Target, ferrous iron transport protein A from Saprospirales: MRLNNYSMHLLQLKKNESARIVDYLDKELASRLLTLGLLPETKLTYIRKAPFGGAHYIKFNGHAIALRENEALSIIIEKI

Starting binder, a 78-residue minibinder: QPLGDLSDEQVEELFLLAAYDSNPEKRRRANRRIDAQFAAKPGAVDLIRRELEEAVRRGESPDEVADKIRDLMERYLQ

Predicted complex (target, then binder):
Amino acid sequence: MRLNNYSMHLLQLKKNESARIVDYLDKELASRLLTLGLLPETKLTYIRKAPFGGAHYIKFNGHAIALRENEALSIIIEKI
Amino acid sequence: QPLGDLSDEQVEELFLLAAYDSNPEKRRRANRRIDAQFAAKPGAVDLIRRELEEAVRRGESPDEVADKIRDLMERYLQ
């Protein structure tokens, strides 16, 4: 079965939803994200949004990081 | 306007950012703000920081670390 699946932004995930990374919108941010281990096909889970300050917490490969909103918006995903 | 104007929730978030922010400079900024908030209790802040660094190294999730922060703040920073 082929699901109708458009590329979506990381921030469209709800708490505890998982996705795989398929692309990036910004070349300079992509270089930093790759260095952090956020590679194409990496599976990630959205954990929480900060109550202030705009941070978004994700888990991947057994650890977690907080991304700033512009970093998170640059990550294009496919919901799992 | 009260001295130390951050709520407990805001302090918890600063500790989480210090532990998890992808940008090293932003982690340092969060730590400086925590130090300023609790300048009268540097030993307590250092103890909490060390506990959180170990929890992150062990791979605890941000939700688990947030619970730990709330417990440590209640015990050492009230």

The target site spans a strand surface (Ile47, Arg48, Tyr57 and Ala64 to Arg68), a loop carrying Ala50, Pro51 and Phe52, and helical residues including Arg32 and Leu36. All structures and binding effects here are computational estimates that only experiment could confirm. Each trial is compared with the template, the best design up to that point.

## Trial 1: positions 13 and 20

Glu13Asp with Tyr20Phe gives much lower predicted affinity. In the template, Glu13 lies against target Ala50, Phe52 and Tyr57 and hydrogen-bonds to Tyr57. Tyr20 rests on target Tyr57, Ala64 and Ile65 and forms a backbone hydrogen bond with Ala66. The variant has no reliable binding mode, and either the shortened acid or the missing hydroxyl could be responsible.

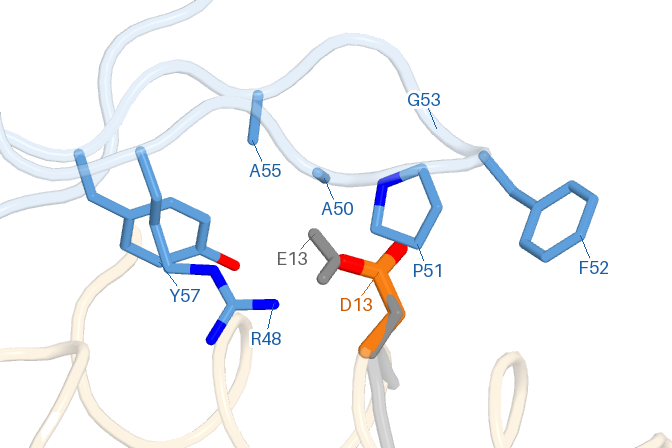
Glu13Asp near target Arg48, Phe52 and Tyr57, with the old side chain gray, the new one orange and target residues blue. The close-ups each come from a single predicted structure, whose polar contacts are dashed; the text counts only contacts that most of the models share.

## Trial 2: positions 13 and 20

Combining Glu13Gln and Tyr20Leu is far inferior by the score. Glutamine keeps the length of Glu13 without its charge, while leucine removes the ring that meets target Tyr57. The variant cannot be placed with confidence, and the two effects are inseparable.

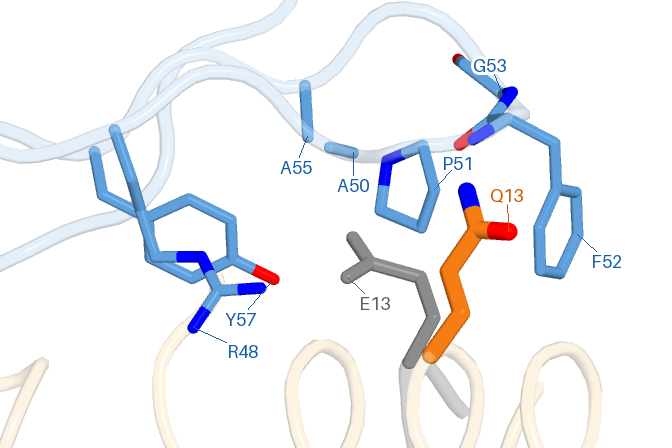
Glu13Gln overlaid on the template pose, near target Arg48, Phe52 and Tyr57.

## Trial 3: positions 8 and 20

With Asp8Pro and Tyr20Ile, predicted affinity is much lower. Asp8 has no stable target contact, so losing the Tyr20 ring is the more obvious suspect, although proline can disturb a helix. The binding geometry is unresolved.

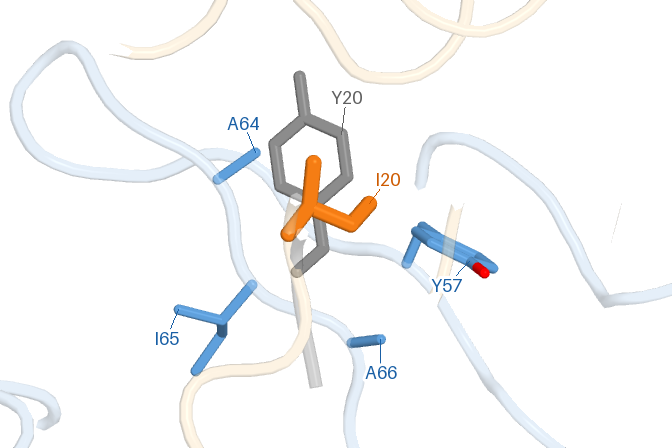
Tyr20Ile overlaid on the template pose, near target Tyr57, Ala64, Ile65 and Ala66.

## Trial 4: position 63

Asp63Glu alone sharply lowers predicted affinity. Asp63 forms salt bridges with target Lys15 and Arg48, whereas the variant finds no dependable fit. Because charge is preserved, the extra methylene may misplace the carboxylate.

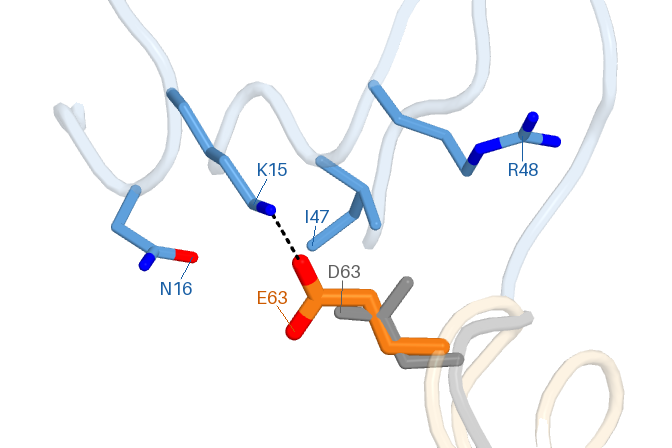
Asp63Glu near target Lys15, Ile47 and Arg48.

## Trial 5: position 13

The Glu13Lys variant is far inferior by the score. Lysine cannot accept a hydrogen bond from target Tyr57 and brings positive charge near Arg48. No convincing complex results, which suggests that this position needs the chemistry of glutamate.

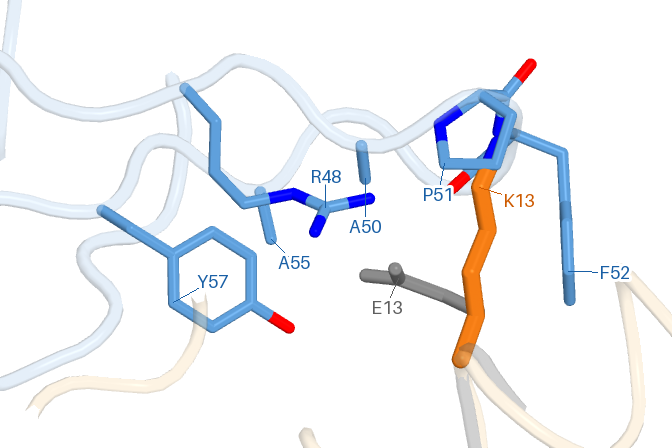
Glu13Lys overlaid on the template pose, near target Arg48, Phe52 and Tyr57.

## Trial 6: positions 13 and 23

Predicted affinity is far lower for Glu13Leu with Asn23His. Leucine offers packing but no hydrogen bond to target Tyr57, and histidine replaces a loop residue that only grazes Arg32. The docking is uncertain, so neither substitution can be singled out.

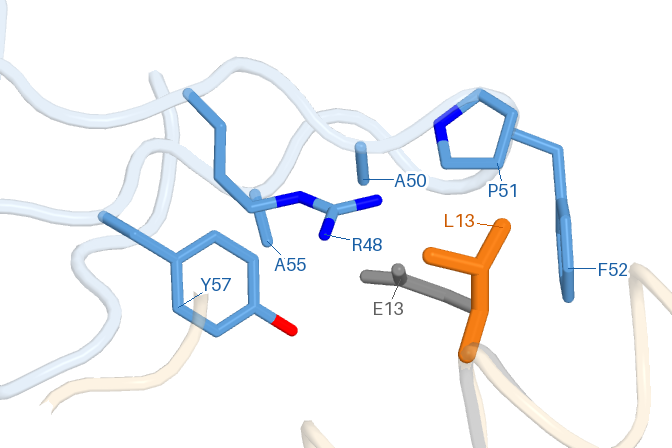
Glu13Leu overlaid on the template pose, near target Pro51, Phe52 and Tyr57.

## Trial 7: positions 9 and 20

Glu9Arg with Tyr20Gly ranks far below the template by the score. Arginine reverses the charge of a residue lying against target Pro51. Glycine removes the side chain that covers Tyr57, Ala64 and Ile65, and may loosen the helix. Either could explain the absence of a credible binding mode.

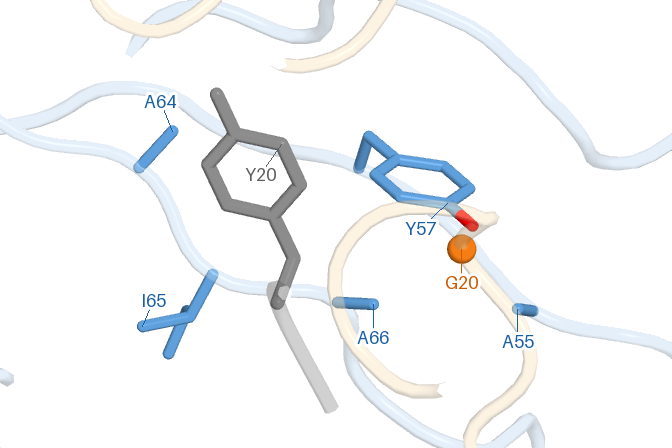
Tyr20Gly overlaid on the template pose, near target Tyr57, Ala64 and Ile65.

## Trial 8: positions 17 and 22

Leu17Phe and Ser22Lys together lower predicted affinity. Leu17 lightly brushes target Ala55, Tyr57, Ala66 and Arg68, while Ser22, in a loop, touches Leu36 and pairs with the Ala66 backbone. Both replacements are larger and might crowd the interface, but the variant's placement is too uncertain to tell.

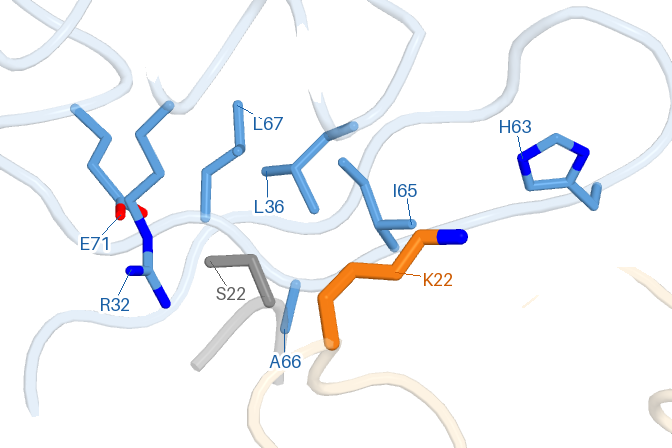
Ser22Lys near target Arg32, Leu36, Ala66 and Glu71.

## Trial 9: position 12

Glu12Lys is inferior by the score. Glu12 makes only marginal contact with target Arg48, yet the variant has no well-defined binding mode. Repulsion between lysine and arginine is a plausible cause.

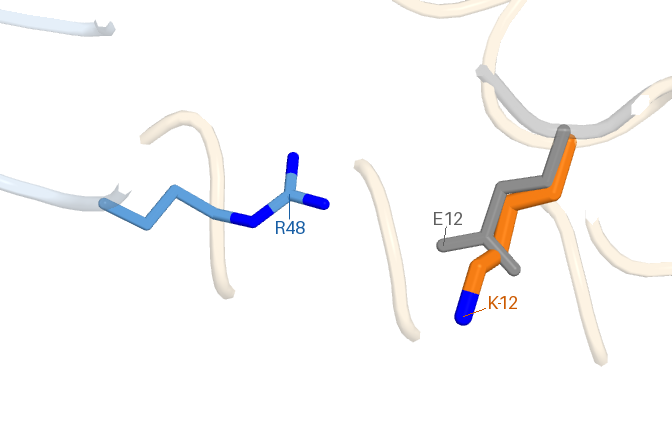
Glu12Lys near target Arg48.

## Trial 10: position 10

Gln10Glu gives higher predicted affinity and becomes the template. Both residues rest against target Phe52 from the first helix, so the contacts do not explain the gain. Added negative charge may suit this basic site.

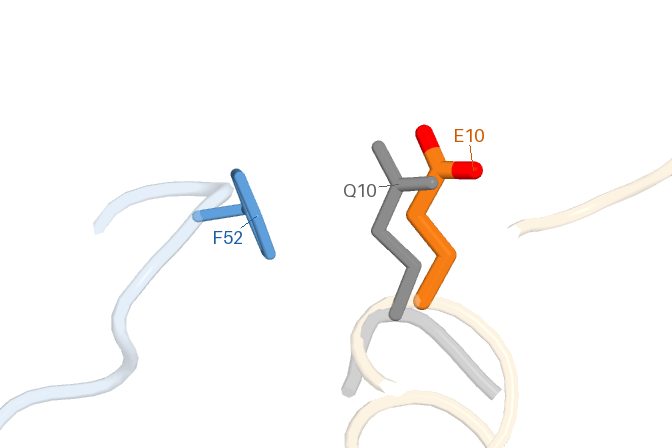
Gln10Glu beside target Phe52.

## Trial 11: positions 16 and 26

Leu16Lys with Lys26Gln is far superior by the score, and both are carried forward. Gln26, in the second helix, keeps contact with target Arg68 without the repulsion of lysine. Lys16, however, gives up packing on target Tyr57 and sits near the like charge of Arg48.

Elsewhere, binder Leu14 gains contact with target Phe52, Asn23 with Arg68, and Asp63 packs against Arg48. Binder Pro62 loses target Ile47 and Ala64, and Asp63 loses its salt bridge to Lys15. Relieved repulsion at Arg68 may contribute, but neither substitution is tested alone.

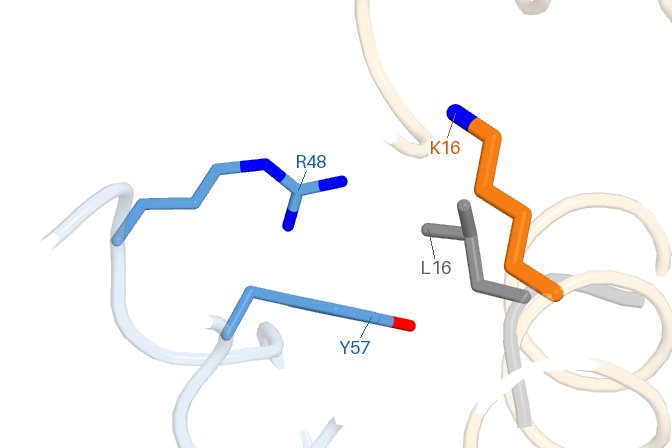
Leu16Lys near target Arg48 and Tyr57.

## Trial 12: position 8

Asp8Pro leaves predicted affinity essentially unchanged and is not retained. Neither residue makes lasting contact with the target. This tolerance points to Tyr20Ile as the cause of the loss in trial 3, although the template has since changed.

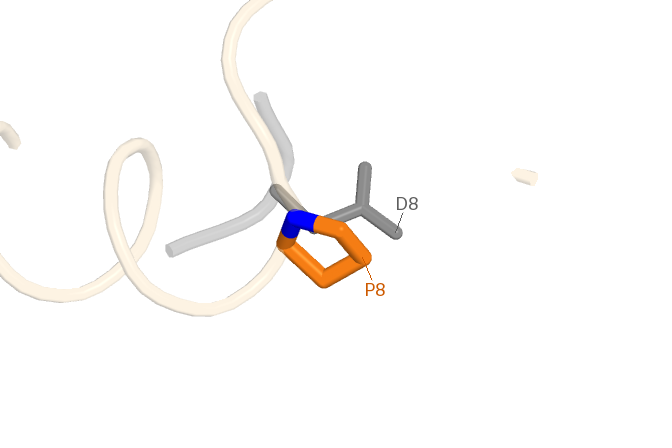
Asp8Pro, with no target residue close enough to be drawn.

## Trial 13: positions 13 and 16

For Glu13Asp with Lys16Leu, predicted affinity is much lower. In this template, Glu13 forms a salt bridge with target Arg48 as well as its hydrogen bond to Tyr57. Asp13 loses both and touches only Pro51 and Phe52, while Leu16 packs against Arg48 and Tyr57.

Binder Pro62 and Asp63 recover the contacts lost in trial 11, but Leu14 leaves target Phe52, Gln26 leaves Arg68, and Asp63 no longer packs against Arg48. Aspartate appears too short for its polar partners, though the reversion at position 16 may also matter.

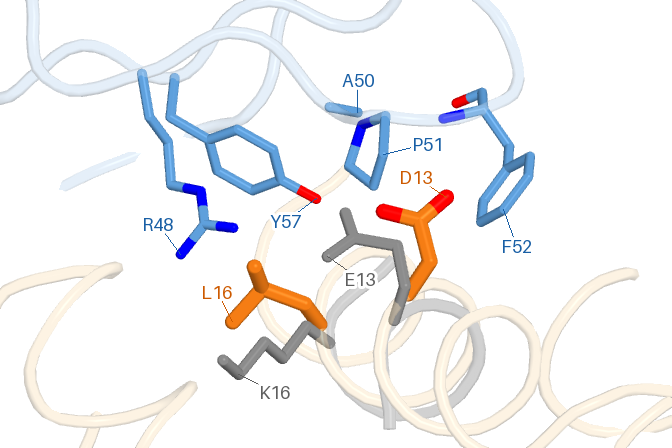
Glu13Asp and Lys16Leu near target Arg48, Pro51, Phe52 and Tyr57.

## Trial 14: position 17

By the score, Leu17Lys is far inferior. Leu17 now lies against target Phe52, and lysine leaves no trustworthy bound arrangement. A charge is probably poorly accommodated where a compact nonpolar side chain fits.

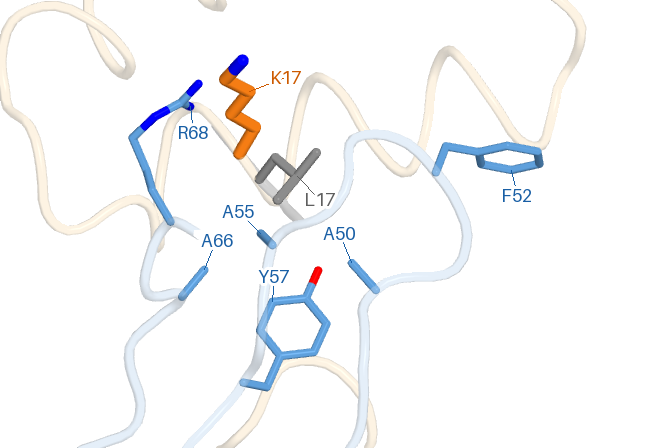
Leu17Lys near target Phe52, Tyr57 and Arg68.

## Trial 15: positions 23 and 61

Predicted affinity is higher with Asn23Asp and Ser61Asp, and this pair of loop substitutions enters the template. Asp23 touches target Arg68 as asparagine does. Ser61 only skims target Ile47 and Ala64, whereas Asp61 forms a salt bridge with Lys59. Binder Asp63 loses its packing against Arg48. Both acids plausibly complement the basic surface, but their contributions are not separated.

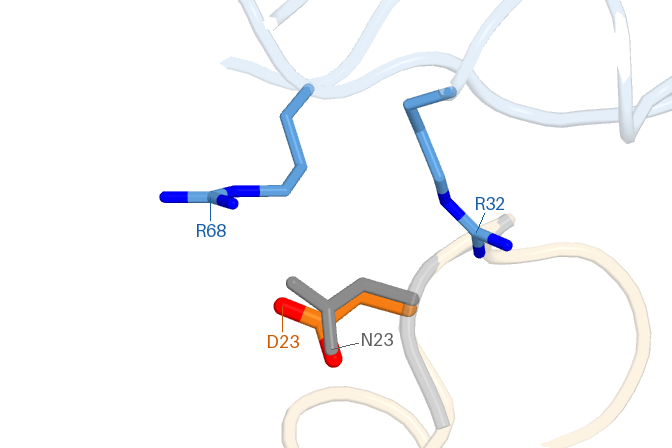
Asn23Asp near target Arg32 and Arg68.

## Trial 16: positions 21 and 70

Asp21Phe with Arg70Ala markedly lowers predicted affinity. Asp21 sits in a loop, just touching target Ala55, Ala66 and Arg68, while Arg70 in the fourth helix has no persistent target contact. The complex is poorly defined, perhaps because a bulky ring replaces a small acid near Arg68.

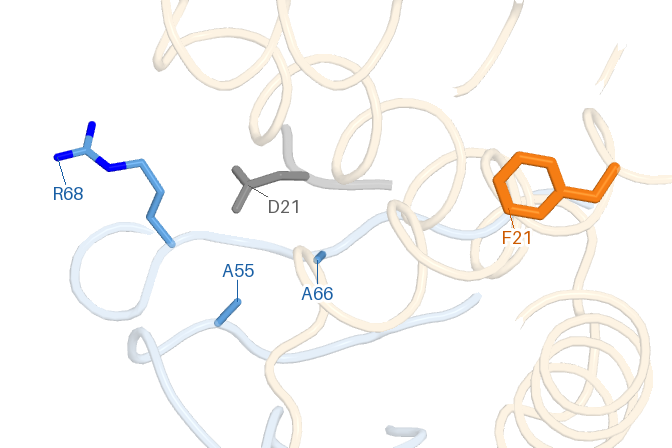
Asp21Phe overlaid on the template pose, near target Ala55, Ala66 and Arg68.

## Trial 17: positions 21 and 34

Asp21Phe with Ile34Leu is far inferior by the score, again without a reliable binding mode. Ile34, in the second helix, makes no consistent target contact. The shared Asp21Phe is the likeliest cause of both losses, although it is never tested alone.

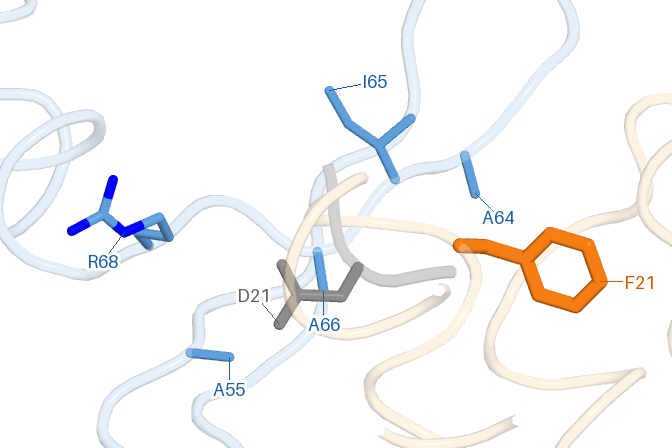
Asp21Phe overlaid on the template pose, near target Ala55, Ile65, Ala66 and Arg68.

## Final design and target preferences

The best design comes from trial 15 and carries Gln10Glu, Leu16Lys, Asn23Asp, Lys26Gln and Ser61Asp. Its interface is modelled with confidence, and its predicted affinity is much higher than that of the starting binder.

Final binder: QPLGDLSDEEVEELFKLAAYDSDPEQRRRANRRIDAQFAAKPGAVDLIRRELEEAVRRGEDPDEVADKIRDLMERYLQ

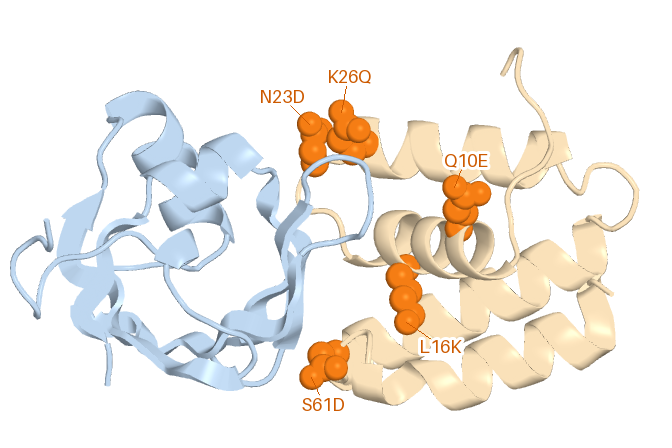
The final complex, with the target pale blue, the binder pale orange and side chains that differ from the start as orange spheres.

The predictions favor acids of the proper length facing the target's basic residues. Binder position 13 calls for glutamate, which reaches Arg48 and Tyr57, and position 63 for aspartate, which bridges Lys15 and Arg48 in the final model. Binder Asp61 and Glu64 pair with target Lys59, and Asp23 lies against Arg68.

Packing comes from binder Glu10, Leu14 and Leu17 around target Phe52, and from Tyr20 and Pro62 on Tyr57. Binder Tyr20 and Ser22 hydrogen-bond to the Ala66 backbone, and Ser22 also bonds to target Arg32 and Glu71. The models support keeping tyrosine at 20 and small polar residues at 21 and 22, although these are only changed alongside other positions.

The predictions disfavor lysine at binder positions 12, 13 and 17, a longer acid at 63 and, probably, bulk at 21. Positive charge is not excluded everywhere, since Lys16, introduced with neutral Gln26, remains near target Arg48 in the best design.